# Designing a minibinder against 2-dehydro-3-deoxyphosphogluconate aldolase

The starting design is a 64-residue, three-helix minibinder set against a loop-rich face of bacterial 2-dehydro-3-deoxyphosphogluconate aldolase. All structures and outcomes here are computed predictions, with no binding measurements behind them.

Target sequence: MFIEDLQAAPVIAIVRGLRPDDVVRLGEALAEGGVRFLETTLNSPEPFVSIRRTAQRFADAGIHVGAGTVLAPEQVERVAHAGGTYVVSPGFHPAVVRRTKELGLVSIPGFMTPSEGFAAADCGADLLKCFPASALGPAYLKAIKAVLPHPVVAVGGVNVDTAADYVGAGAVAVGVGSSIVDKQLIAEGRFGELAELARRFLAAVRDAR

Starting design: MEERREMKKKIKDKLYELLEELFDDPEFQKFLDNPEEREIFLEFYLMIQRIARELDEELEEEER

Backbone model:
Amino acid sequence: MFIEDLQAAPVIAIVRGLRPDDVVRLGEALAEGGVRFLETTLNSPEPFVSIRRTAQRFADAGIHVGAGTVLAPEQVERVAHAGGTYVVSPGFHPAVVRRTKELGLVSIPGFMTPSEGFAAADCGADLLKCFPASALGPAYLKAIKAVLPHPVVAVGGVNVDTAADYVGAGAVAVGVGSSIVDKQLIAEGRFGELAELARRFLAAVRDAR
Amino acid sequence: MEERREMKKKIKDKLYELLEELFDDPEFQKFLDNPEEREIFLEFYLMIQRIARELDEELEEEER
Repeated sequence: MFIEDLQAAPVIAIVRGLRPDDVVRLGEALAEGGVRFLETTLNSPEPFVSIRRTAQRFADAGIHVGAGTVLAPEQVERVAHAGGTYVVSPGFHPAVVRRTKELGLVSIPGFMTPSEGFAAADCGADLLKCFPASALGPAYLKAIKAVLPHPVVAVGGVNVDTAADYVGAGAVAVGVGSSIVDKQLIAEGRFGELAELARRFLAAVRDAR
Repeated sequence: MEERREMKKKIKDKLYELLEELFDDPEFQKFLDNPEEREIFLEFYLMIQRIARELDEELEEEER
């Protein structure tokens, strides 16, 4: 279900630093554009309020609401209580992975090397976050995918011009922050343009398949 | 003992947050367009990642 939905709409929108008042409206615009995955980073203002509001707003709408920058197992408990269903971390934190799986959530820890990727999968991770993608490059991801059979999301510095390269290299999806979550457009209430930006991202990654 | 554990956790959290914030910054992406700066930064990135991972492992062992 999660992986199948992600393959159908292979963009995770990473919402960093946005207040809860704006997150629901942003989510509506991104969903209009075809995005089905929202990730609120826990270093955002009032992040569990944002998670709760988006989980409630998009209940039964085919949109997955999760958290990023999850660094401790106690935070996983709060994500679950807020209604989040998946947990993303910048690196491999075994206690975070284990707690995520104990609570029945989807686990997406960060990795860079094949050894880290295998260790995360052995710990129960459902997908692996290749981070930081723009510093490593799509050729590195292609090389990793030759030996690492687990599904990989490419994250870190991905934009509309490069997203296709990572999917073409074997990522099942990309995670995208400020390149899709445009704070100026949000502040100016230009949500139609956010929806169009989301369409551009999805078109780019679908063309790469 | 407790103060040292809290400082290690704080350092680990800040290192991961710094990495995520840098890679979400368009000006930093322009900086990395230069191949020489990219190579130098990858060396720094690997060191930061190793420190953060070692701190994670120490904190997990103390919880056991």

On the binder's first helix, K12, D13 and Y16 gather around target L71, E20 forms salt bridges with target R16 and K129, F23 lies against target F131 and P132, and D24 engages target R16 and S178. Q29, on the second helix, hydrogen-bonds to target S134. The third helix runs past target A135, M112, E116 and H93.

Each step makes substitutions in the template, the best design so far, and is judged against it.

## Step 1: Q29→K + R38→T + R53→Y

Applied to this binder, Q29→K + R38→T + R53→Y is predicted to be severely detrimental to binding. In the template, binder Q29 and R38 hydrogen-bond to target S134, and binder R53 pairs with target E116. The variant cannot be placed reliably on the target. Disturbing these polar links together may be the cause, but no single substitution can be blamed. The template stays.

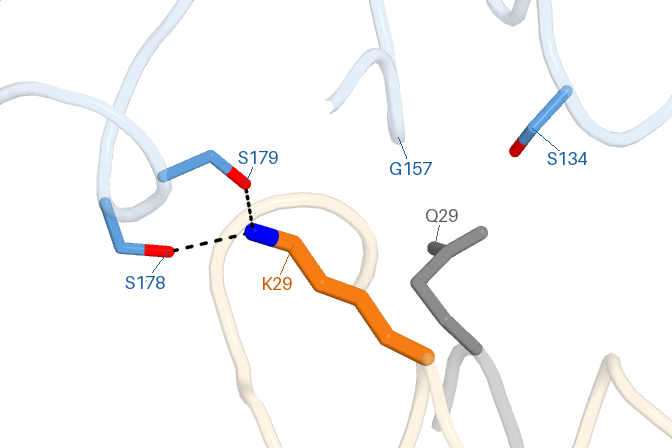
Q29→K near target S134, G157, S178 and S179, with the old side chain in gray, the new one in orange and target residues in blue. Only one of the repeated predictions is pictured each time, with dashes for its possible hydrogen bonds; a bond that most other predictions lack is treated as absent in the text.

## Step 2: Y16→W

Y16→W: a better binder, by prediction. On the first helix, tryptophan rests against the same target residues as tyrosine: L71, P90, G91 and H93. Its larger ring system probably covers this patch more fully. The variant becomes the template.

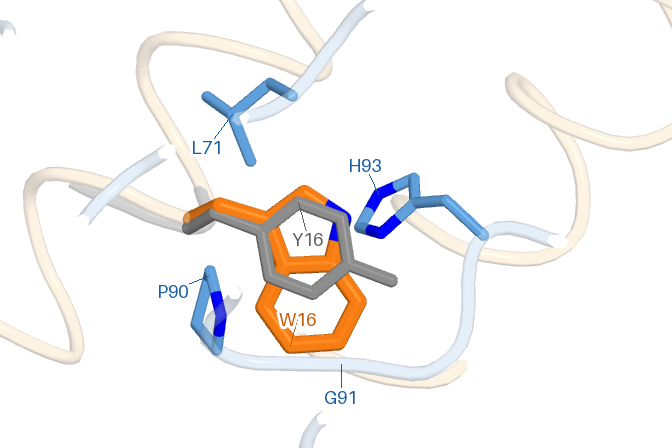
Y16→W beside target L71, P90, G91 and H93.

## Step 3: Q49→K

Flag on Q49→K: possibly no effect on predicted affinity. Glutamine, on the third helix, only grazes target M112 and E116, while lysine forms a salt bridge with E116. Binder R53 already pairs with that carboxylate in the starting design, so another positive charge may add little. Q49 stays.

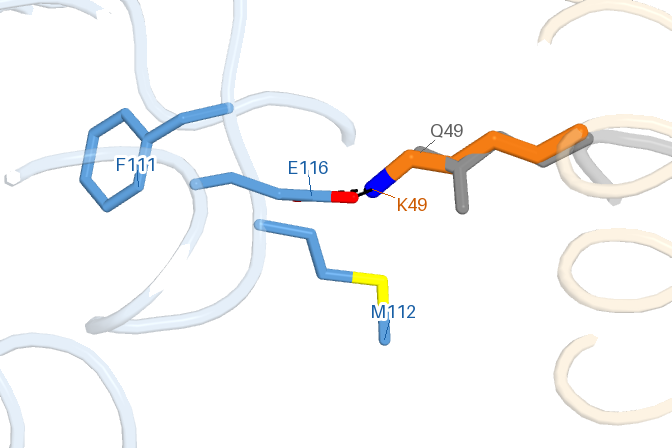
Q49→K near target F111, M112 and E116.

## Step 4: L32→E + Y45→F

For the L32→E + Y45→F variant, predicted affinity improves. On the second helix, leucine's faint contact with target S134 becomes a hydrogen bond from glutamate. On the third, phenylalanine keeps tyrosine's contacts with target F131 and P132 but leaves M112. Binder Q29 lets go of target S134 and G157, and binder K12 loses its bond to the target L71 backbone.

A carboxylate suits a serine and a plain ring suits a nonpolar patch, so either substitution could be responsible. Both enter the template.

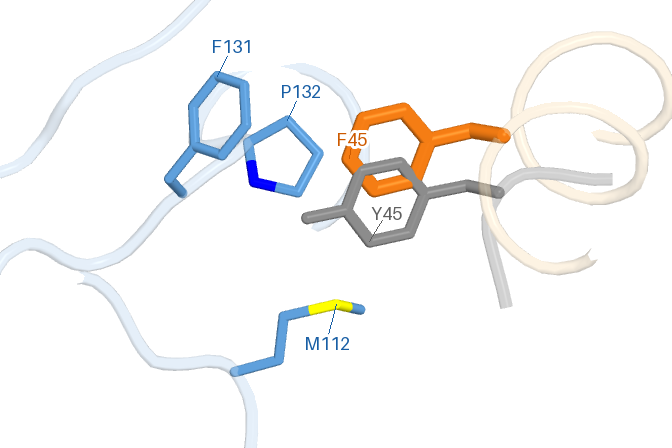
Y45→F beside target M112, F131 and P132.

## Step 5: D56→E

D56→E, compared with the template, is predicted to roughly preserve affinity. Either acid hydrogen-bonds from the third helix to target H93, suggesting that length matters little here. New contacts from binder L42 to target L136 and from binder R53 to the target F92 backbone bring no clear gain. D56 is retained.

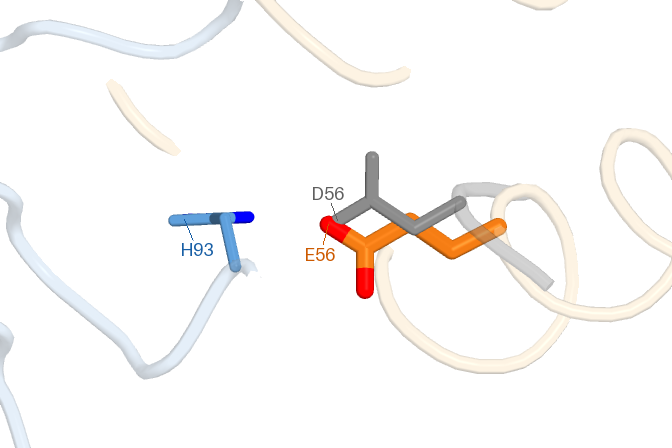
D56→E next to target H93.

## Step 6: E20→M

In this binder, E20→M is predicted to be highly detrimental to binding. Glutamate reaches from the first helix to form salt bridges with target R16 and K129 and a hydrogen bond with T69. Methionine keeps the nonpolar contacts with target P90 and F131 but none of the polar ones, and binder E32 also loses its bond to target S134. Leaving the target's positive charges without their partner probably explains the large loss. The template keeps E20.

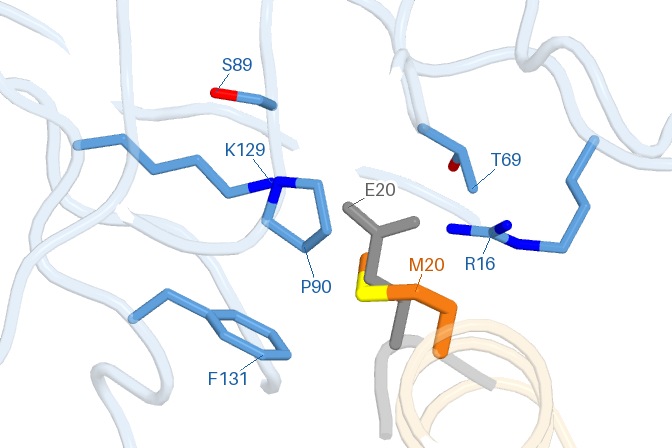
E20→M among target R16, T69, S89, P90, K129 and F131.

## Step 7: K12→L

K12→L: a worse binder in the model. Lysine, on the first helix, only brushes target L71 in this template, and leucine makes no lasting contact. Binder K9 picks up a bond to the L71 backbone, so the contacts explain the loss poorly. The position may prefer a long hydrogen-bond donor. The substitution is dropped.

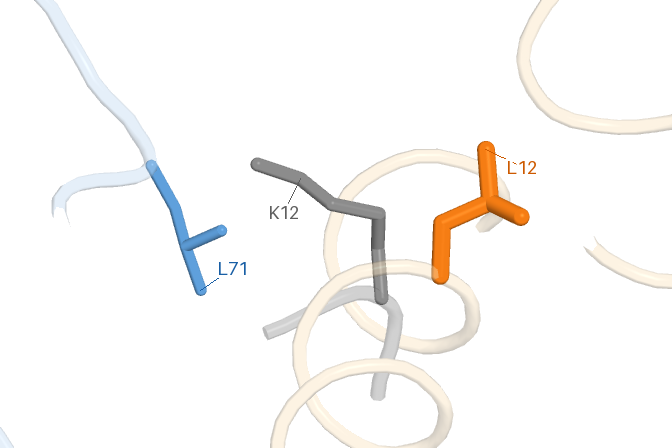
K12→L near target L71.

## Step 8: E17→T

Flag on E17→T: predicted affinity may be unchanged. Both side chains lean from the first helix against target N43, a contact that apparently needs no charge. Binder K12 regains its bond to the target L71 backbone, while the backbone of binder D24 loses one to target S178. E17 stays.

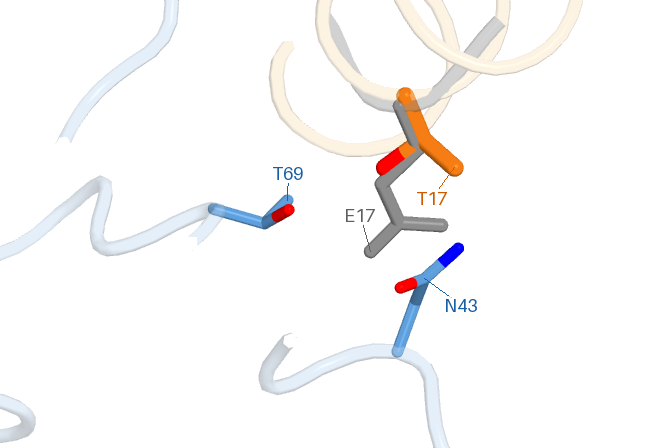
E17→T near target N43 and T69.

## Step 9: W16→Y + D24→R

For the W16→Y + D24→R variant, predicted affinity declines sharply, and the model finds no dependable placement. Binder W16 had covered the patch around target P90 and hydrogen-bonded to H93. Binder D24 had paired with target R16 and hydrogen-bonded to S178.

Tyrosine merely restores the starting residue, which supported an interface. Suspicion therefore falls on arginine, which would bring a positive charge toward target R16, though it is not tested alone. Neither substitution is kept.

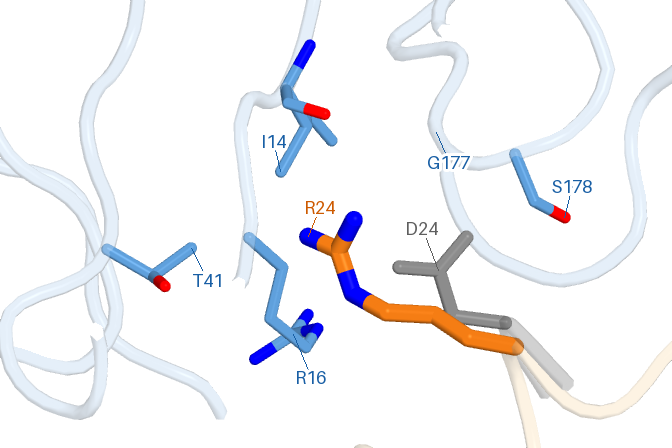
D24→R, with the variant laid onto the template's pose, near target I14, R16, T41, G177 and S178.

## Step 10: L19→F + E21→D + L42→D

Relative to the template, L19→F + E21→D + L42→D is predicted to reduce affinity greatly. The first-helix changes look reasonable: F19 settles against target F131 and P132, where leucine hardly reached F131, and D21 trades glutamate's hydrogen bond to target N43 for a salt bridge with R16.

On the third helix, D42 largely gives up leucine's contact with target A135, and binder F45 leaves target F131. A charge beside a nonpolar patch, or crowding by the new ring, could outweigh the added contacts, but the effects cannot be separated. The template stands.

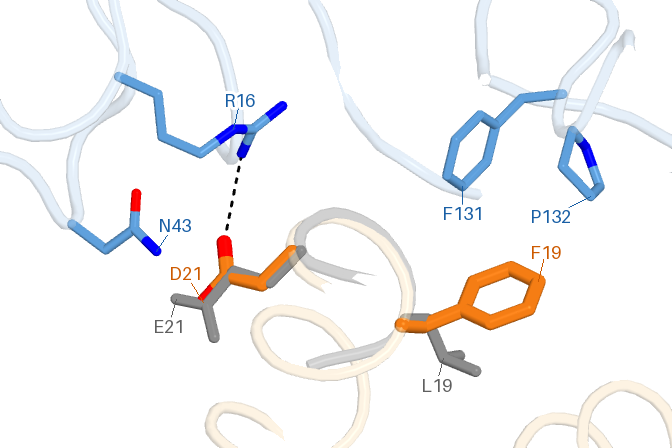
E21→D and L19→F near target R16, N43, F131 and P132.

## Step 11: E21→W

Applied to the template, E21→W is predicted to harm binding. Glutamate's hydrogen bond to target N43 disappears, and tryptophan finds no stable contact in exchange. Binder F23 also slips off target F131. A bulky ring seems ill suited to this polar spot, and it is not adopted.

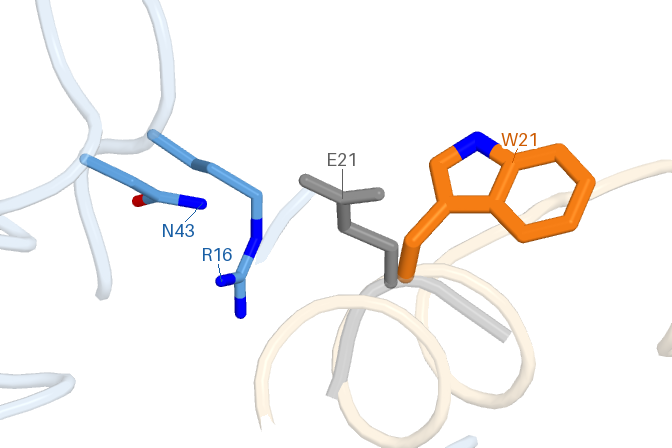
E21→W near target R16 and N43.

## Step 12: E21→L

E21→L: a predicted weaker binder. Leucine also forfeits the bond to target N43 and only skims R16. Added contacts elsewhere, with target G157, L136 and M112, do not compensate. Since hydrophobic residues of different sizes both lose, the position probably favors a polar or acidic side chain. E21 remains.

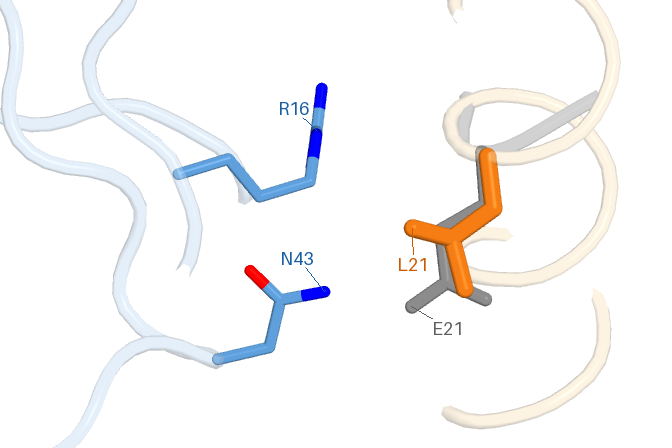
E21→L near target R16 and N43.

## Step 13: L42→Y

Flag on L42→Y: possibly neutral for predicted affinity. Tyrosine keeps leucine's contact with target A135 and adds both contact and a hydrogen bond with S134. Meanwhile binder F23 shifts from target A135 toward G157, and binder D24 loses its backbone bond to target S178. The gains and losses may cancel. L42 stays.

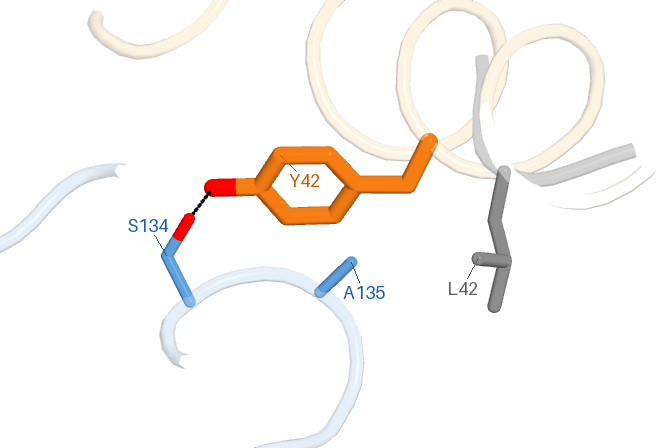
L42→Y beside target S134 and A135.

## Step 14: K12→R + D13→T + R38→K

For the K12→R + D13→T + R38→K variant, computed affinity rises. Where lysine only brushed target L71, R12 lies against it and hydrogen-bonds to its backbone. T13 keeps aspartate's contact with that leucine without the charge. On the third helix, K38 turns arginine's slight contact with target S134 into a bond to its backbone and also meets A135.

Binder E21 loses its bond to target N43 and binder F23 leaves target F131, so neither contact appears essential. A firmer hold on the target backbone may explain the gain, but the credit belongs to the set, which becomes the template.

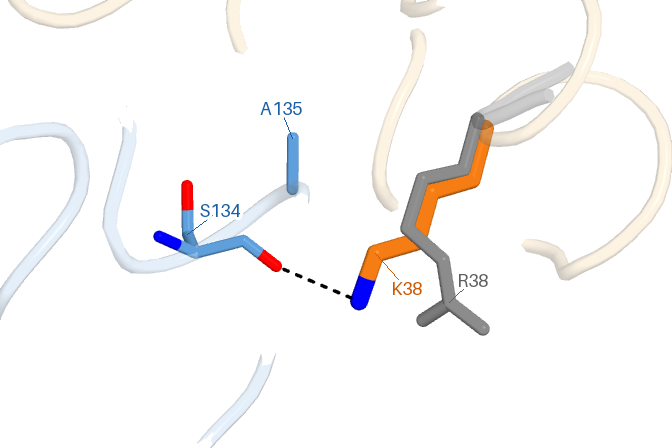
R38→K beside target S134 and A135.

## Step 15: I48→L

I48→L, set against the template, is predicted to lower affinity. Neither residue makes lasting target contact from this third-helix position, so any effect is presumably indirect. Binder K38 leaves target A135 and binder F45 leaves target F131, although the first helix gains contacts. Altered packing between the helices is one possibility. I48 is retained.

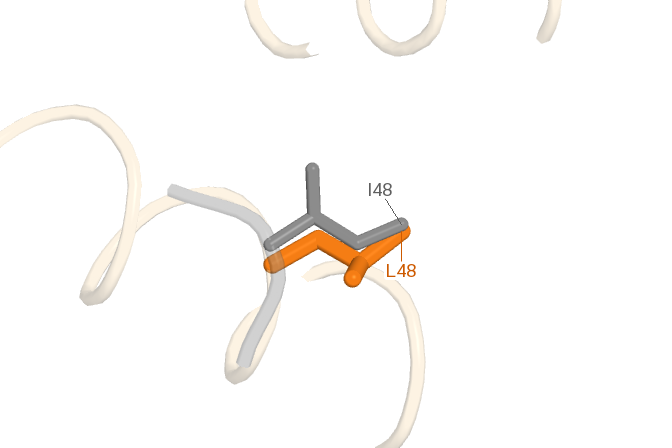
I48→L, with no target residue close enough to be drawn.

## Step 16: F45→A

In this binder, F45→A is predicted to be detrimental to binding. Alanine loses the ring's contacts with target F131 and P132, and binder E32 and K38 loosen their hold around target S134. Binder L19 and L42 gain nearby contacts without making up the loss. The ring probably both covers this patch and positions its neighbors, and F45 stays.

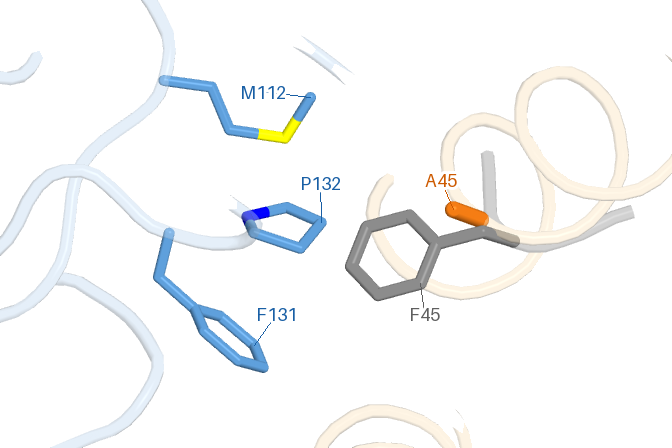
F45→A near target M112, F131 and P132.

## Step 17: E27→G + E32→M + E62→L

E27→G + E32→M + E62→L: a poorer binder, as modelled. Binder positions 27 and 62 have no lasting target contact before or after. M32 loses glutamate's hold on target S134, and binder F45 leaves target F131. The missing hydrogen bond is a plausible cause, but glycine could also destabilize the second helix. None of these is carried forward.

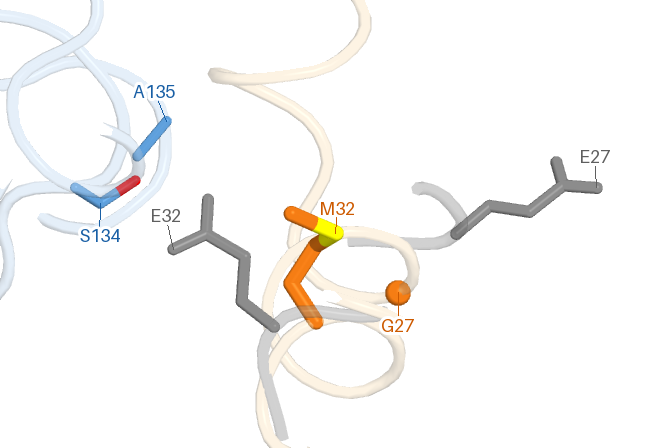
E32→M and E27→G, with target S134 and A135.

## The resulting design

The best design is the template from step 14, carrying K12→R + D13→T + Y16→W + L32→E + R38→K + Y45→F. It is predicted to bind far better than the starting design, and its interface is modelled with confidence.

Final sequence: MEERREMKKKIRTKLWELLEELFDDPEFQKFEDNPEEKEIFLEFFLMIQRIARELDEELEEEER

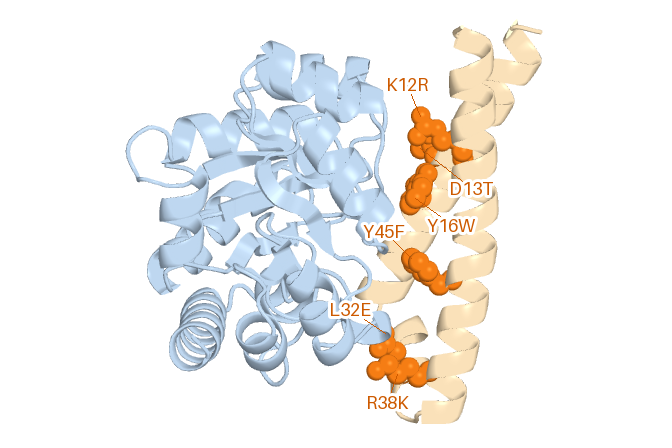
The whole final complex, with the target in pale blue, the binder in pale orange and side chains that differ from the start as orange spheres.

## What this target wants

The predictions favor an acidic anchor on the first helix. Binder E20, facing target R16, K129 and T69, has the clearest support. Binder D24, facing target R16 and S178, appears to share that role, though it was only changed as part of a pair.

Around that anchor, they favor aromatic rings: tryptophan at binder position 16 over target L71, P90, G91 and H93, and a ring at 45 on target F131 and P132. Binder F23 also sits by target P132 but was never varied.

At the edges, the favored combinations offer hydrogen bonds, from binder R12 to the target L71 backbone and from binder E32 and K38 to target S134. Extra polar contacts from binder positions 42 and 49 bring no predicted gain, and the tested swaps at 17 and 56 are about neutral.

The predictions argue against hydrophobic replacements at binder positions 12, 20 and 21, shrinking F45, and swapping I48 for leucine even though it lies off the interface. On less direct evidence, they also disfavor a positive charge at 24, an acid at 42 and methionine at 32.